Side chains at the interface of a minibinder and a prolyl isomerase

The target is a peptidyl-prolyl cis-trans isomerase from the Terrabacteria group: MIILSIKNLGDITIELDYKNAPNTCANFVDLVNKGFYNGLTFHRIIKGFMIQGGDPEGTGVGGPDYGIKGEFRSNGVKNMLSHQRGVISMARAQDPDSAGSQFFICDKNDEFLDGNYAAFGRVVKGMDVVDQIASMPKGRNDKPLAPIIIEKAVAQNEPEPHPVVIR

The starting design is an 85-residue minibinder: SDEEYAQKAKDNAIGLKRFLKWLKDDDGIGNPKSIEVFKELMKVIAKLLELLEEYAKTKSSEVIEEIEEAWEESKKLLNELHKAM

A model of the two together, with the target as the first chain:
Amino acid sequence: MIILSIKNLGDITIELDYKNAPNTCANFVDLVNKGFYNGLTFHRIIKGFMIQGGDPEGTGVGGPDYGIKGEFRSNGVKNMLSHQRGVISMARAQDPDSAGSQFFICDKNDEFLDGNYAAFGRVVKGMDVVDQIASMPKGRNDKPLAPIIIEKAVAQNEPEPHPVVIR
Amino acid sequence: SDEEYAQKAKDNAIGLKRFLKWLKDDDGIGNPKSIEVFKELMKVIAKLLELLEEYAKTKSSEVIEEIEEAWEESKKLLNELHKAM
């Protein structure tokens, strides 16, 4: 389980899907264990679609200075996890192998993403926290008016991660 | 049921419209082919939302068939958009 503790809001608990996105899960756990997400934000929120975070710069263009292979069907990887409400998936640029640290959590069913984004887990507890984040006041480019901070990210009972990265 | 299908189609259409705005705001749609497909997809989404409003008024199974066709076209165009990007 991955637990994201959101400052002043509570915890989001995520179960990872290694069957459908093994390397994406390994990369996420590696970043969590390194404290990469601690103090980062949800920098883009769109109610009725998703909440997006995990950018060290808070701008939408930051990451860990590497990418990972996009684990989705149009990029040659069998991933059968559908983007239903509560699914966590990797944000990316146009390059299918450009995901690094940024992720999003679906607050509604977004099945139109299936086959083109690497869904890698689902929220099993704390969807009320996800919905609260999605409802927060926002400004230009759907950026929250006040920071929504991941105070701490922890992995519990996850295998030791060995992600393959693209530098 | 027709009601469940229509609600799912409506949620999907609204979400997809928000996703396309997200892509455009991030400059993900810049080459001529991707712009062409993006515009066509926005037209199909607008038609789909109009049909969903008509279904809400009429509960017509014929309108459900038109919704199904528009939804399938939106999926086709979305795949073309990803390929063009």

The target site combines nonpolar side chains from strands (I46, F49, M50, F104) and a helix (F112, L113) with the polar strand residues R44, Q52 and D142. Its loops add K47, G48, A93, Q94, N116 and Y117. The starting binder meets it mainly through helix 1 (L16, R18, F19, W22, D26), along with L78 and H82 of helix 3.

All structures here are computed, and every statement about binding rests on a prediction of the interface, not on a measurement. Each step edits the parent, meaning the best binder so far, and only an improvement is carried forward.

1. G15D is predicted to bind worse than the starting design. This helix 1 glycine lies just within reach of target G48, F49 and F112. The variant cannot be placed reliably on the target, so its contacts are unknown, but a charged side chain probably fits poorly in so close and nonpolar a space.

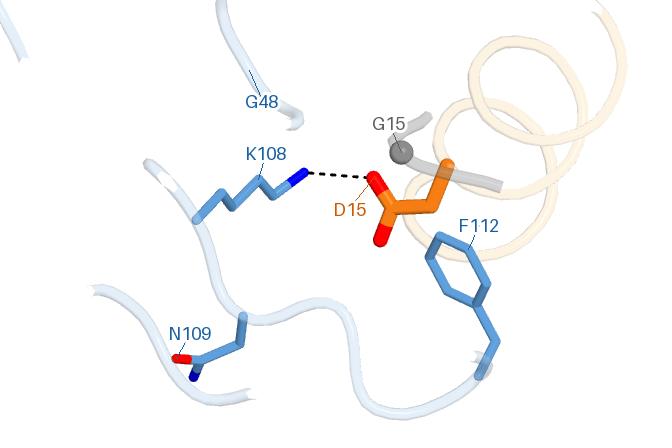
G15D is shown with target G48, K108, N109 and F112, with the old side chain gray, the new one orange and target residues blue. Throughout, dashed lines are the polar contacts of just the one model drawn; the text counts only contacts that most of the models share.

2. L16I, R18S and H82L together leave predicted affinity about the same. I16 still rests on target F112, and L82 on target N116. S18 keeps the contact with target F49 but gives up the arginine's packing on I46 and G48 and its hydrogen bond to the K47 backbone. Binder W22 also leaves target I46. Either these contacts matter little or the edits offset one another.

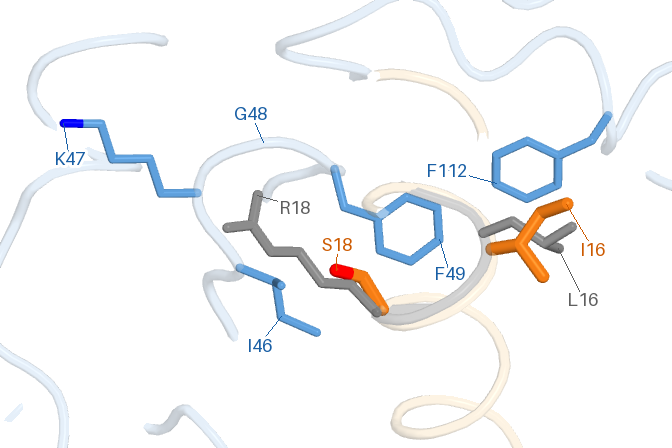
R18S and L16I are shown with target I46, K47, G48, F49 and F112.

3. With L16E, F19W and D25Y, the design underperforms the parent in silico. In the parent, L16 lies against target F112, F19 sits among target F49, F112, L113 and Y117, and D25 is near the like charge of target D142. No dependable model of the new complex emerges. Charge at 16 or extra bulk at 19 could disturb the packing, but the three edits cannot be separated.

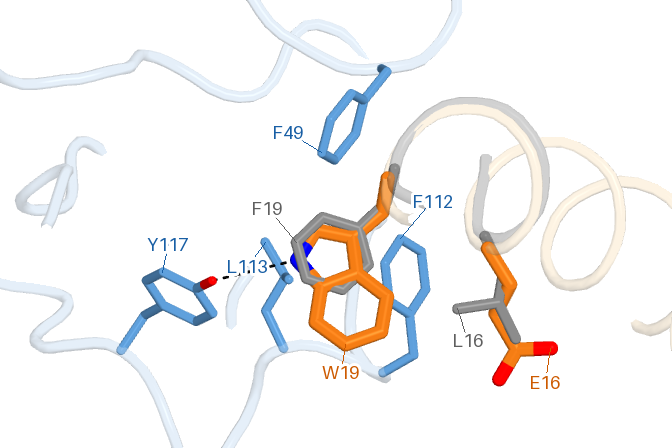
F19W and L16E are shown with target F49, F112, L113 and Y117.

4. R18G is predicted to bind far better and becomes the parent. Glycine only grazes target I46 and F49, where arginine packed and also bonded to the K47 backbone. Binder W22 trades target I46 for A91, and binder M85 stops packing on target Q94. These contacts do not explain the gain. Perhaps having no side chain here, not even the serine of step 2, lets helix 1 settle more comfortably.

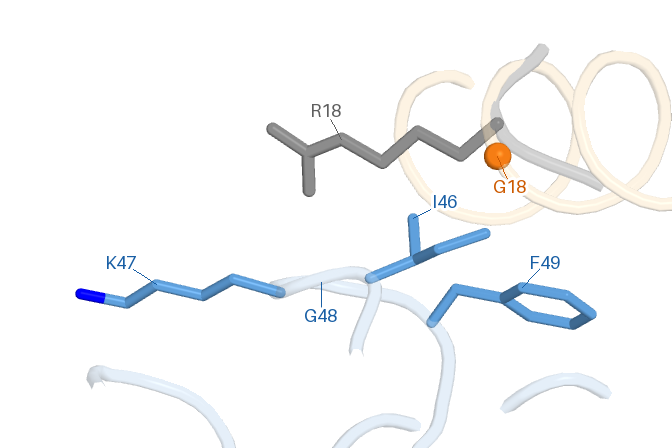
R18G is shown with target I46, K47, G48 and F49.

5. G28F, G30N and L78V give higher predicted affinity, and all three are kept. Two loop glycines that offered the target little give way to F28, which lies on target A93 and Q94, and N30, which hydrogen-bonds to Q94. V78 touches target F112 as leucine did. Binder H82 gains a hydrogen bond to the F112 backbone, while W22 loses packing on target Q52 and A91, and D25 a salt bridge to target R44. The new loop contacts are a plausible cause, though this step isolates no edit.

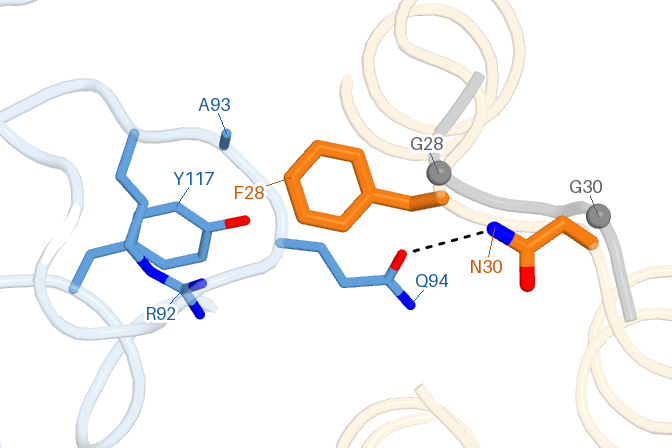
G28F and G30N are shown with target R92, A93, Q94 and Y117.

6. The combination I14L, W22N and N30S is predicted to bind far worse. In the parent, I14 merely brushes target K47 and G48, and N30 bonds to target Q94. W22 spans target R44, I46, F49, M50, F104 and Y117 and hydrogen-bonds to Q52. The variant's placement is uncertain. Loss of the broad indole ring is the likeliest cause, although the other edits may contribute.

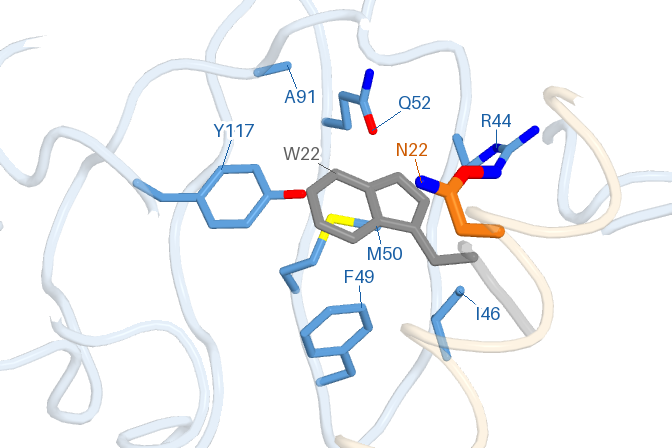
W22N is shown with target R44, I46, F49, M50, Q52, A91 and Y117.

7. F28T underperforms in silico. Threonine still meets target Q94 but no longer reaches A93, and the bond from binder N30 to Q94 disappears. Helix 3 rearranges its hydrogen bonds: H82 exchanges target F112 and N116 for Y117, and binder N79 takes up N116. The larger ring probably both covers more surface and steadies the binder's loop.

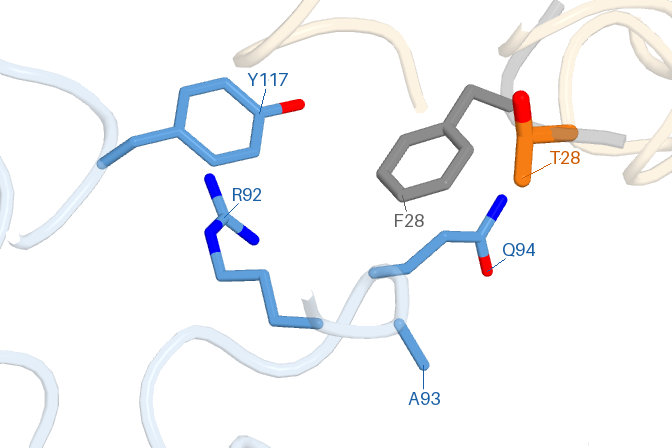
F28T is shown with target R92, A93, Q94 and Y117.

8. For L16D, predicted affinity is far lower. Leucine packs against the ring of target F112, whereas the aspartate variant finds no convincing position on the target. A carboxylate is costly to strip of water and gets little back from a phenyl ring, which may also bear on L16E in step 3.

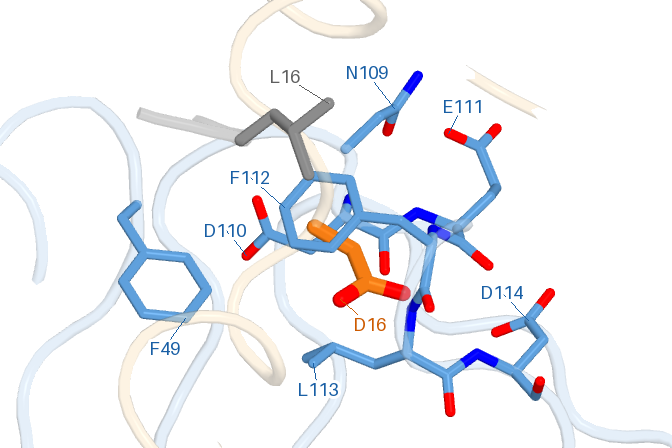
L16D is laid onto the parent's pose, with target F49 and N109 through D114.

9. D11E is predicted to bind worse. On helix 1, aspartate scarcely reaches target G48 and K108, while the longer glutamate hydrogen-bonds to target N109. Binder H82 gains packing on target Y117 but loses its bond to the F112 backbone, and binder N30 loses its bond to target Q94. The new hydrogen bond apparently does not repay the losses elsewhere.

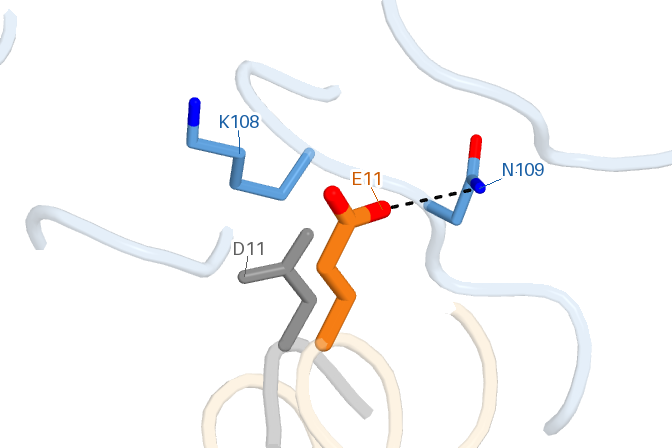
D11E is shown with target K108 and N109.

10. V78R roughly matches the parent in silico, so valine stays. Both residues lean on target F112, arginine presumably through the nonpolar stem of its side chain. This helix 3 position seems to leave room for a charged tip to reach water.

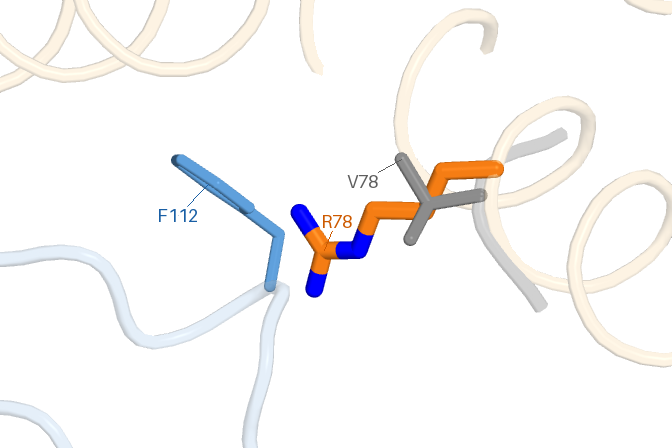
V78R is shown with target F112.

11. I14L leaves predicted affinity essentially unchanged and is not kept. Isoleucine makes only glancing contact with target K47 and G48, and leucine makes none that persists. Since the edit is neutral alone, the drop in step 6 more likely comes from W22N, N30S or both.

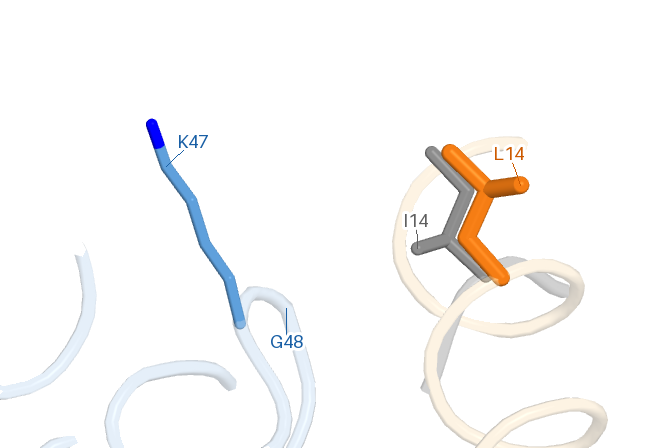
I14L is shown with target K47 and G48.

12. G15M underperforms by a wide margin in silico. Methionine presses on target F49, D110 and F112, which glycine only skims. Binder F28 gains target R92, but binder F19 loses target Y117. Taken with G15D, this suggests that a side chain here wedges helix 1 out of its preferred position, even when it adds contacts of its own.

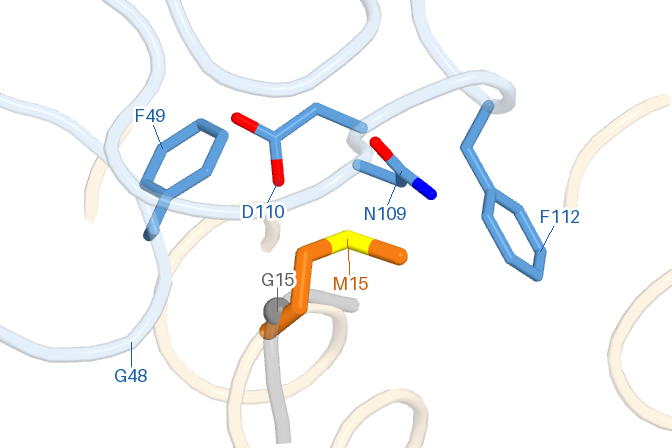
G15M is shown with target G48, F49, N109, D110 and F112.

13. W22G is predicted to bind far worse. The tryptophan's extensive packing and its bond to target Q52 shrink to a faint touch on target R44. The salt bridge from binder D26 to R44 also goes, as does the bond from binder H82 to the target F112 backbone. This single edit supports the reading of step 6 that W22 anchors the interface.

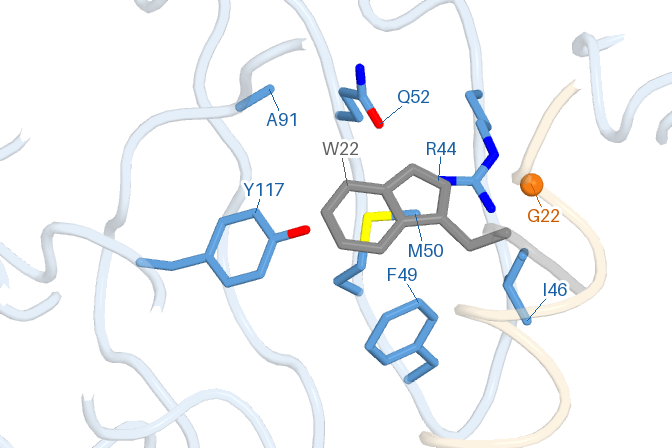
W22G is shown with target R44, I46, F49, M50, Q52, A91 and Y117.

14. L16V outperforms the parent in silico and is carried forward. Valine keeps the contact with target F112, and binder I14 now packs against target G48. A smaller side chain that is still nonpolar may let the helix sit closer. That would fit the lack of gain with the leucine-sized isoleucine, although step 2 includes other edits.

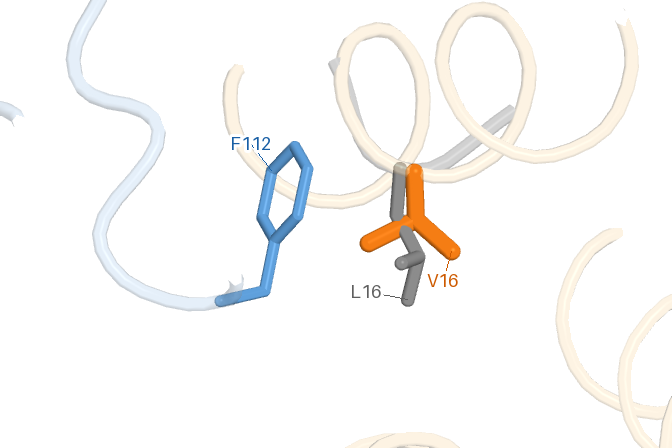
L16V is shown with target F112.

15. With K21R, predicted affinity is about the same, and lysine stays. On helix 1, K21 both packs against target D142 and forms a salt bridge with it. Arginine keeps the bridge, loses the packing and approaches the positive charge of target K138, so it appears to offer no net advantage.

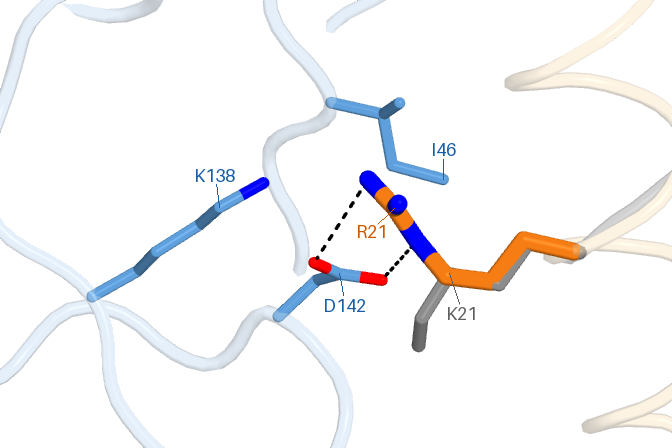
K21R is shown with target I46, K138 and D142.

The best design of the series comes from step 14 and is predicted to bind far better than the start. It carries L16V, R18G, G28F, G30N and L78V: SDEEYAQKAKDNAIGVKGFLKWLKDDDFINNPKSIEVFKELMKVIAKLLELLEEYAKTKSSEVIEEIEEAWEESKKLVNELHKAM

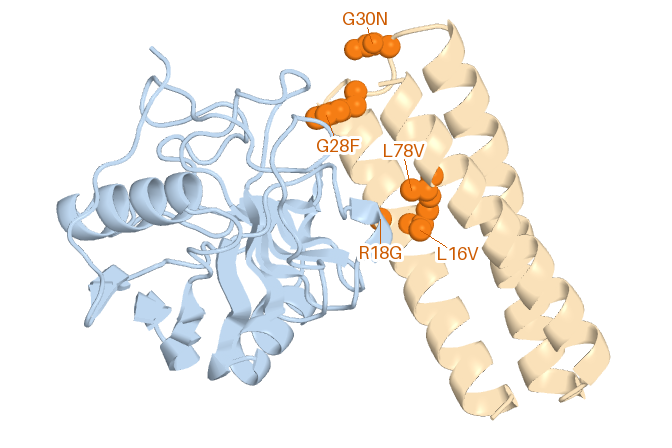
The whole final complex is shown with the target pale blue, the binder pale orange and the side chains that differ from the start as orange spheres.

Against this target, the predictions favor a helix that combines large aromatic anchors with very small neighbors. Binder W22 covers the patch around target F49, M50 and F104 and bonds to Q52. Binder F19, never edited alone, sits among target F49, F112, L113 and Y117. Of the residues tried, glycine does best at binder positions 15 and 18, and compact, nonpolar valine does best at 16, against target F112.

Around this core, the models favor an aromatic ring at binder position 28, over target A93 and Q94. The best design also has hydrogen bonds from N30 to target Q94 and from H82 to target F112 and N116, plus salt bridges from D26 to target R44 and from K21 to target D142. Binder positions 14, 21 and 78 tolerate the single edits tried. The predictions disfavor added bulk or charge at 15, an acidic residue at 16, glutamate at 11, the original arginine at 18, and loss of the ring at 22 or 28.